Student: The target is a Dabb family protein from Actinomycetota, with this sequence: MIRHTVIFTCKPGTPQQSISEAIENAKHLLPGIPGVRSFTIGRDLGLQPGKSGEMAVVADFDSVDDLKTYLDDKVHQDYIKDNLASIVDTRISVQFEI

The starting design is a 93-residue minibinder: SNSGLRKKVRKLAERGAKLDENSSPEEIDEIIEELIEVAEEFIKATKGLNSELAEKRRRMAEDAIRAGERPPEEQKIEFIGWMIKLLTKFLNN

How does it sit?

Tutor: Every structure and outcome here is computed, not measured. The binder's third helix lays M60 against the target's N25, A67 against L29, and D63 and R66 against V75. Binder E62 and D63 form salt bridges with target K74, while K56 and R59 engage target D82. From the fourth helix, F79 rests on target H28, and W82 on N25, H28 and L29.

Student: What happens with L to K at position 53 and Q to R at position 75?

Tutor: This mutant ranks higher and becomes the running best, the base for further mutations. Binder Q75 only grazes target K27, whereas R75 hydrogen-bonds to the backbones of K27 and F39 and lies against P31. Binder P72 also settles onto target P31 and G32. Position 53 makes no lasting contact, so arginine's reach is the likelier cause, though it is not isolated.

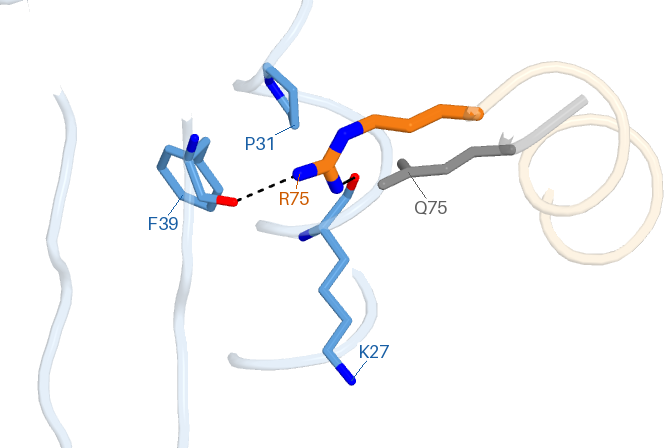
Q to R at position 75, with the old side chain gray, the new one orange, and target K27, P31 and F39 blue. Only one of the repeated predictions is pictured each time, with dashes for its possible hydrogen bonds; a bond that most other predictions lack is treated as absent in the text.

Student: M to F at position 60, E to D at 62, P to L at 72 and F to L at 79?

Tutor: It ranks far lower. Binder D62 gains a salt bridge with target K74, but F60 meets N25 where methionine now meets L29, L72 misses G32, and L79 hardly reaches H28. Lost packing may outweigh the new charge pair.

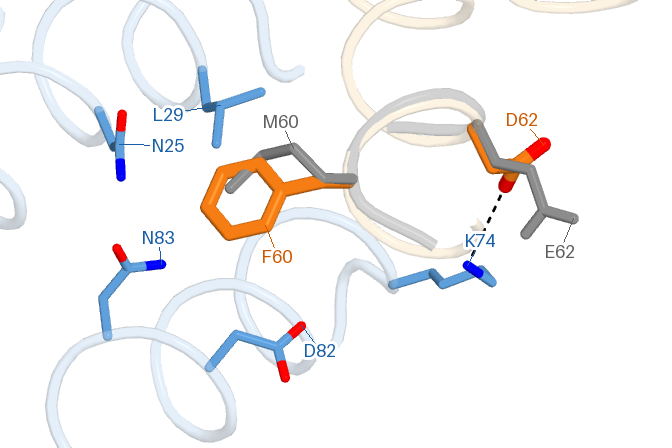
M to F at 60 and E to D at 62, with target N25, L29 and K74.

Student: R to D at position 59 and R to S at 75?

Tutor: The pair is predicted to be very harmful. Binder D59 pairs with target K81, but gives up the salt bridge to D82 and puts negative charge beside both D78 and D82. The short S75 loses arginine's contacts. Either could be responsible.

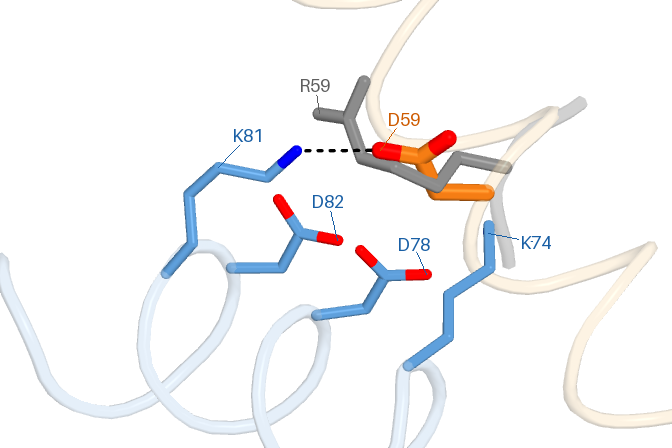
R to D at 59, with target D78, K81 and D82.

Student: K to F at position 56, R to K at 59, R to H at 70 and F to L at 79?

Tutor: These are predicted to impair binding severely, and no reliable pose emerges. In the running best, binder R70, on the third helix, lies along the target's G32, I33 and P34 loop and forms a salt bridge with D73. That is altered along with the contacts to target D82 and H28, so blame cannot be assigned.

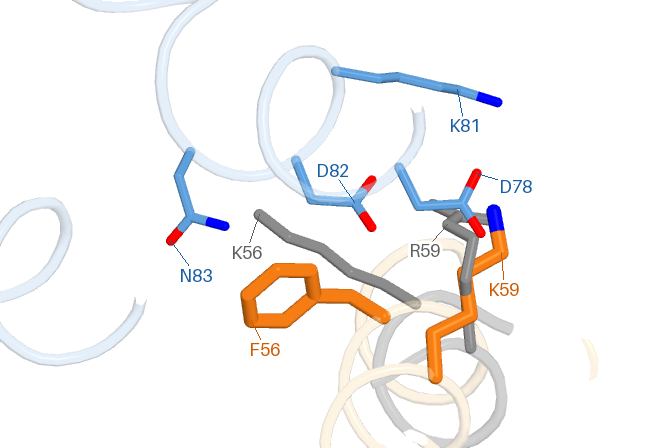
R to K at 59 and K to F at 56, with target D78, K81 and D82.

Student: E to D at position 62 and F to Y at 79?

Tutor: The mutant ranks much lower. Binder D62 again pairs with target K74, but Y79 only skims H28, and binder R70 and P72 lose loop contacts. Perhaps tyrosine's hydroxyl fits poorly where phenylalanine sits.

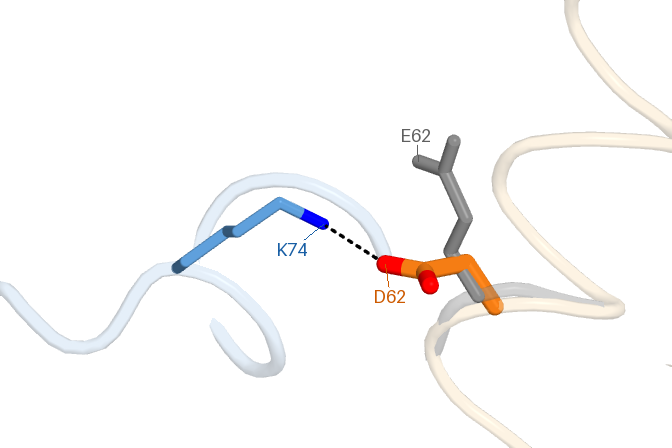
E to D at 62, with target K74.

Student: A to L at position 67, R to K at 70, E to K at 78 and F to I at 79?

Tutor: They are predicted to be strongly harmful. Binder L67 touches more of the target than alanine, adding G32, I33 and V75, but the pose shifts. K70 keeps target D73 and P34 while losing G32 and I33, I79 leaves H28, and K78 holds nothing. The added bulk may displace the binder.

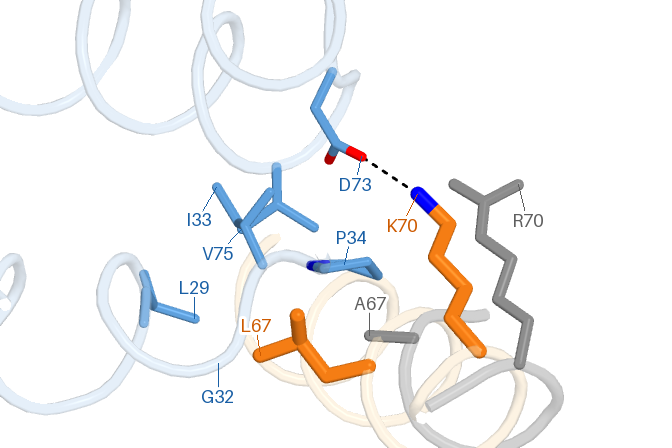
R to K at 70 and A to L at 67, with target L29, G32, I33 and D73, the old binder overlaid on the new pose.

Student: M to T at position 60, R to F at 66, P to L at 72 and F to N at 79?

Tutor: This ranks far below the running best. The original residues cover target L29, V75, P31 and H28, but with no trustworthy pose, the replacements' contacts are unknown.

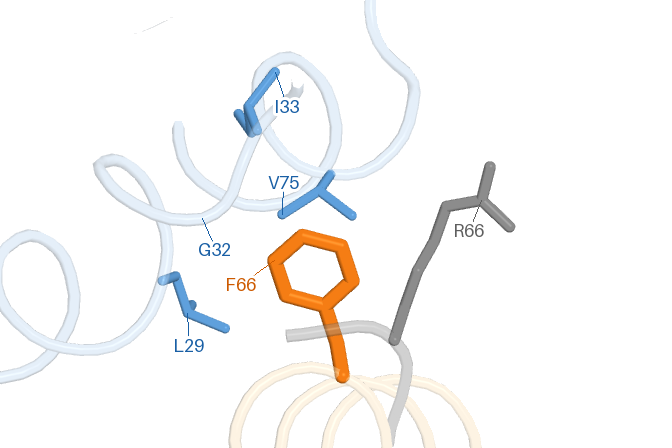
R to F at 66, with target L29, I33 and V75.

Student: R to L at position 59 and R to Q at 70?

Tutor: Predicted binding is greatly impaired, and the placement is uncertain. Neutral side chains cannot reproduce the salt bridges to target D82 and D73, which may anchor opposite ends of the binder's third helix.

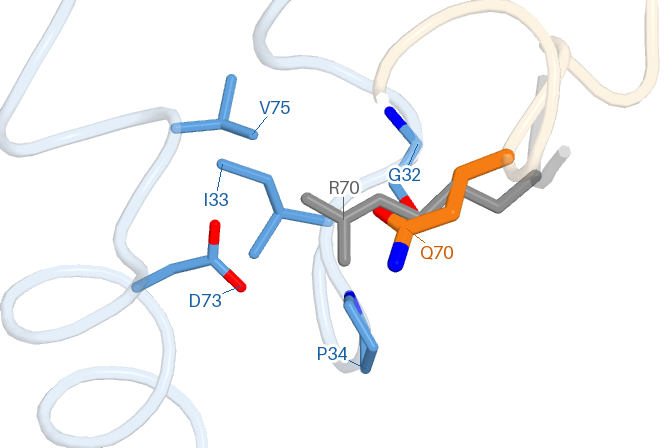
R to Q at 70, overlaid on the earlier pose, with target G32, I33, P34 and D73.

Student: R to K at position 59, R to F at 70, R to N at 75 and E to Q at 78?

Tutor: It ranks far lower, without a dependable pose. Binder E78 only brushes target H28, so I suspect the arginines, which reach target D82, D73 and the backbone around K27.

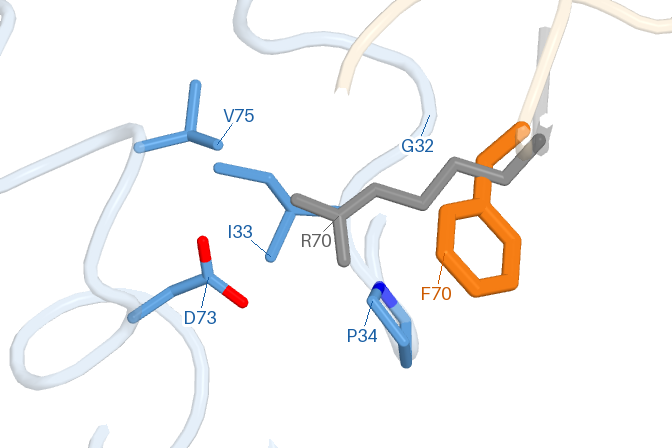
R to F at 70, overlaid on the earlier pose, with target G32, I33, P34 and D73.

Student: N to T at position 50, D to S at 63, P to A at 71 and I to T at 80?

Tutor: These are predicted to be helpful, and all carry forward into a new running best. Only position 63 steadily touches the target. Aspartate there pairs with target K74 but also sits near the like-charged D78; serine drops both and stays against V75. Relieving that repulsion may be worth a salt bridge, though the other mutations could contribute.

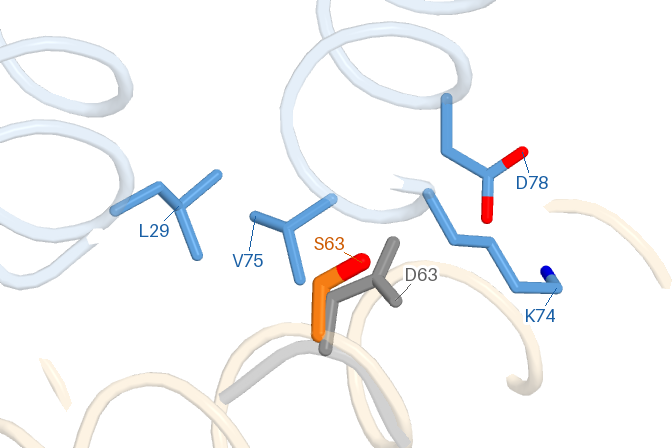
D to S at 63, with target K74, V75 and D78.

Student: M to Y at position 60 and S to Y at 63?

Tutor: The mutant ranks much lower. Binder Y63 hydrogen-bonds to target D78 and D82 and touches L29, but Y60 and A67 lose L29, and R70 loses I33 and P34. The large rings seem to win contacts at their neighbors' expense.

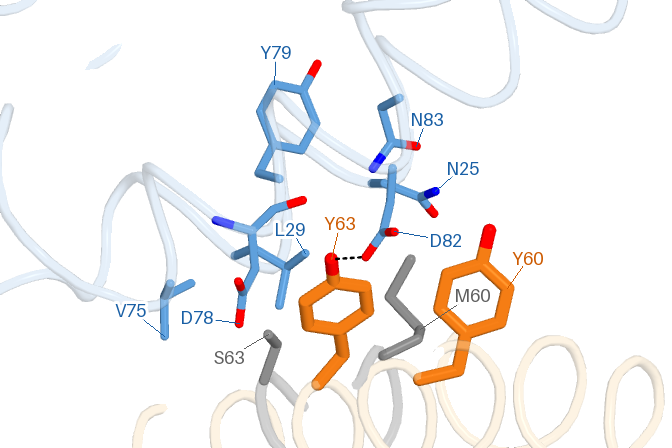
S to Y at 63 and M to Y at 60, with target L29, D78 and D82.

Student: E to K at position 69 and R to M at 75?

Tutor: The pair is predicted to be harmless but no better, so the running best stays. Binder position 69 makes no steady contact. M75 loses the backbone hydrogen bonds yet still lies on target P31, suggesting that a long, flexible side chain there matters more than those bonds.

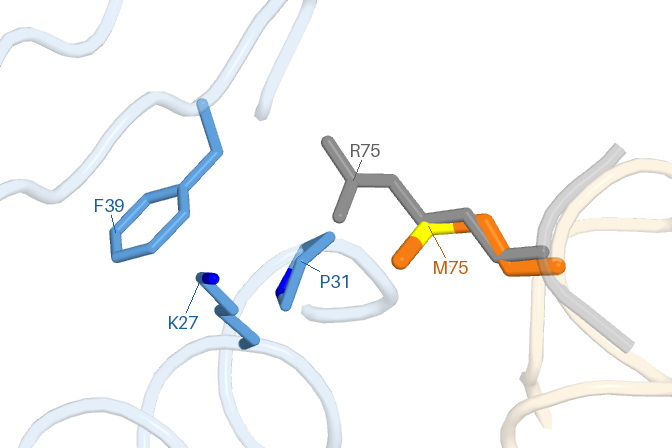
R to M at 75, with target K27, P31 and F39.

Student: K to R at position 56, R to I at 66, R to Y at 70 and R to Y at 75?

Tutor: They are predicted to impair binding greatly. Binder R56 and I66 preserve the contacts with target D82 and V75. However, Y70 loses D73 and barely meets the loop, and Y75 loses its hold altogether, making the tyrosines the likelier culprits.

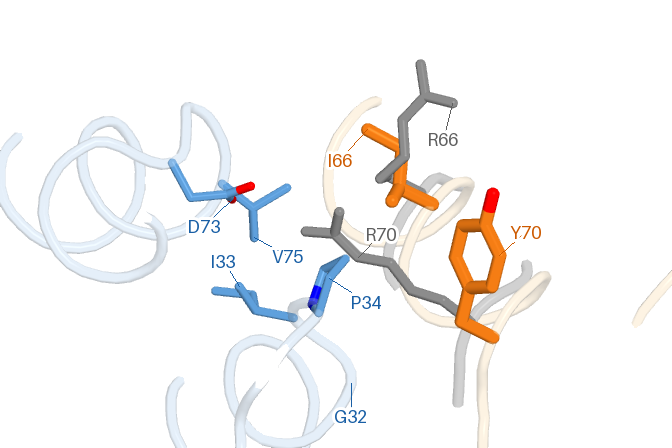
R to Y at 70 and R to I at 66, with target G32, D73 and V75.

Student: K to H at position 56, S to V at 63, R to L at 70 and W to N at 82?

Tutor: This ranks far lower, with no credible pose to inspect. It removes both binder R70's charge and the broad W82 ring that covers target N25, H28 and L29, but their effects cannot be separated from the rest.

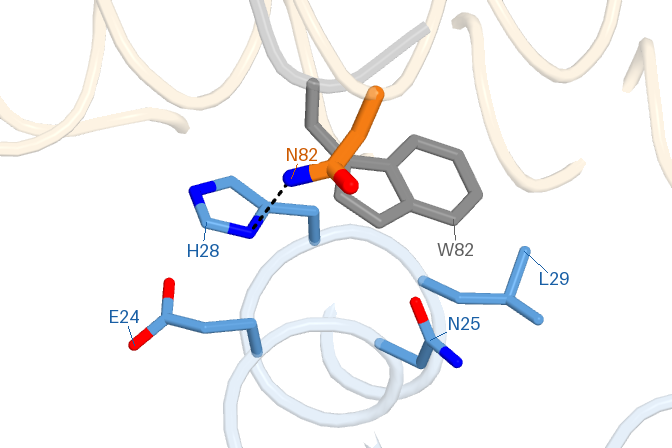
W to N at 82, with target N25, H28 and L29.

Student: A to L at position 64, R to L at 66, F to T at 79 and W to N at 82?

Tutor: The set is predicted to be harmful. Binder L64 gains packing against target L29, and L66 keeps V75. But T79 loses H28, while N82 hydrogen-bonds to H28 and gives up N25 and L29. The pose shifts, plausibly because small polar residues cannot fill the space the rings leave.

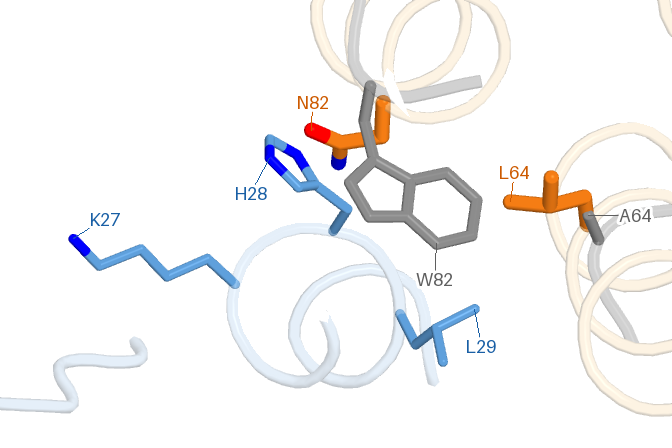
W to N at 82 and A to L at 64, with target H28 and L29, the old binder overlaid on the new pose.

Student: E to D at position 62 and S to N at 63?

Tutor: It ranks about level and is not kept. Binder D62 pairs with target K74, and N63 hydrogen-bonds to K74 and D78 while retaining V75. These additions bring no evident gain. D62 being tolerated here casts more suspicion on the earlier Y79, although the background differs.

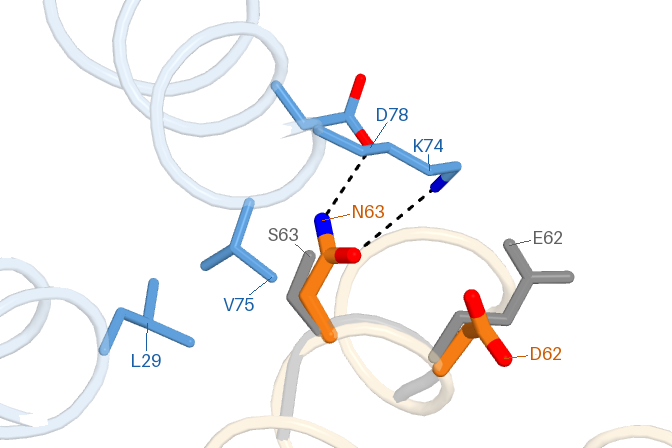
S to N at 63 and E to D at 62, with target K74, V75 and D78.

Student: K to R at position 56, R to M at 59, E to K at 62 and R to Y at 75?

Tutor: This mutant ranks lower. Binder R56 gains a salt bridge to target D82 as M59 loses one, and K62 holds nothing. Y75 touches target P31 without hydrogen bonds, and binder R70 slips off G32. The contacts single out no cause.

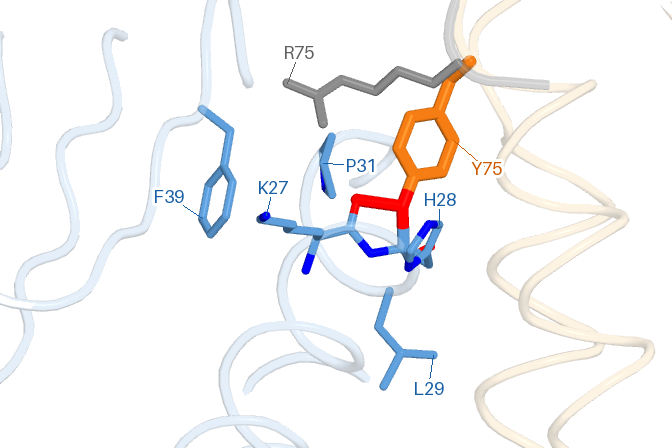
R to Y at 75, with target K27, P31 and F39.

Student: M to I at position 60, E to R at 73, R to L at 75 and W to R at 82?

Tutor: They are predicted to be very harmful, leaving the pose unresolved. Binder M60 and W82 both contact target L29, and a charged arginine may suit that hydrophobic spot poorly.

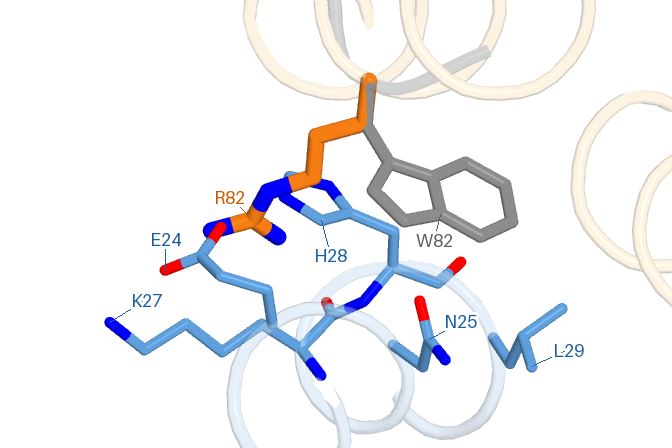
W to R at 82, overlaid on the earlier pose, with target N25, H28 and L29.

Student: R to F at position 70 and F to Q at 79?

Tutor: The mutant ranks far lower. Binder Q79 keeps target H28 and adds a hydrogen bond to its backbone, but F70 loses D73 and scarcely touches the loop. Binder P72 also leaves target P31 and G32, so a weakened grip on the loop is a reasonable explanation.

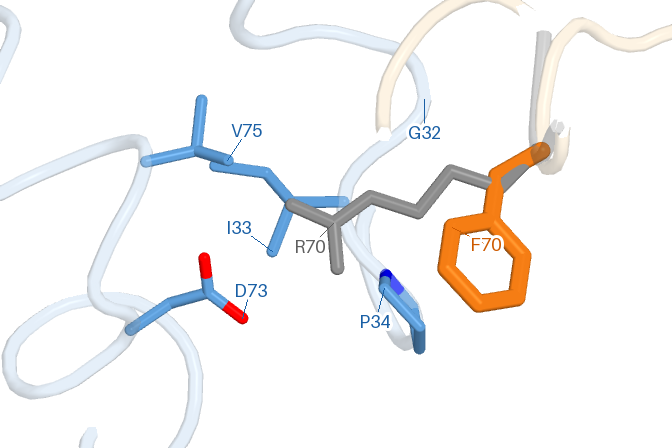
R to F at 70, with target G32, I33, P34 and D73.

Student: Which design is best overall?

Tutor: The one carrying T50, K53, S63, A71, R75 and T80. It ranks far above the start, with a confidently predicted interface: SNSGLRKKVRKLAERGAKLDENSSPEEIDEIIEELIEVAEEFIKATKGLTSEKAEKRRRMAESAIRAGERAPEERKIEFTGWMIKLLTKFLNN

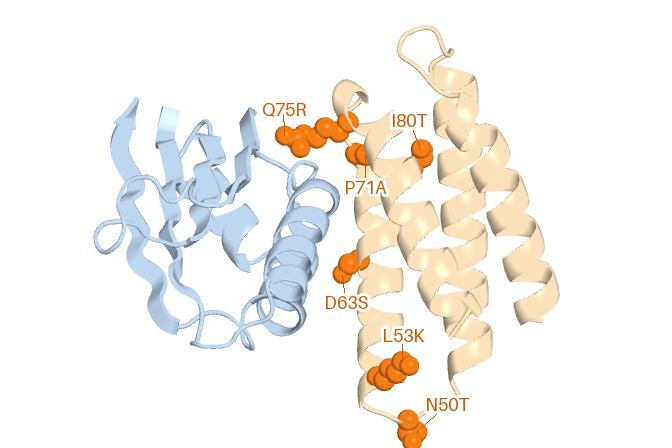
The final complex, with the target pale blue, the binder pale orange, and side chains that differ from the start as orange spheres.

Student: So what does this target want from a binder?

Tutor: The predictions favor hydrophobic cover for target H28 and L29, supplied by binder F79, W82, M60 and a small A67. They favor positive side chains facing the target's acids: K56 and R59 at D82, and R70 at D73 and the adjoining loop. Around target P31, they favor binder P72 and a long, flexible residue at 75, either arginine or methionine. At binder 63, beside target V75 and D78, neutral serine or asparagine fits.

They disfavor bulky residues at 60, 63 and 67, acids facing target D78, and giving up the rings at 79 and 82. Every mutant replacing R70 or F79 ranks lower, though these mutations always come with others, so each position's share is an inference. Avoid chasing an extra hydrogen bond or salt bridge at the cost of existing packing.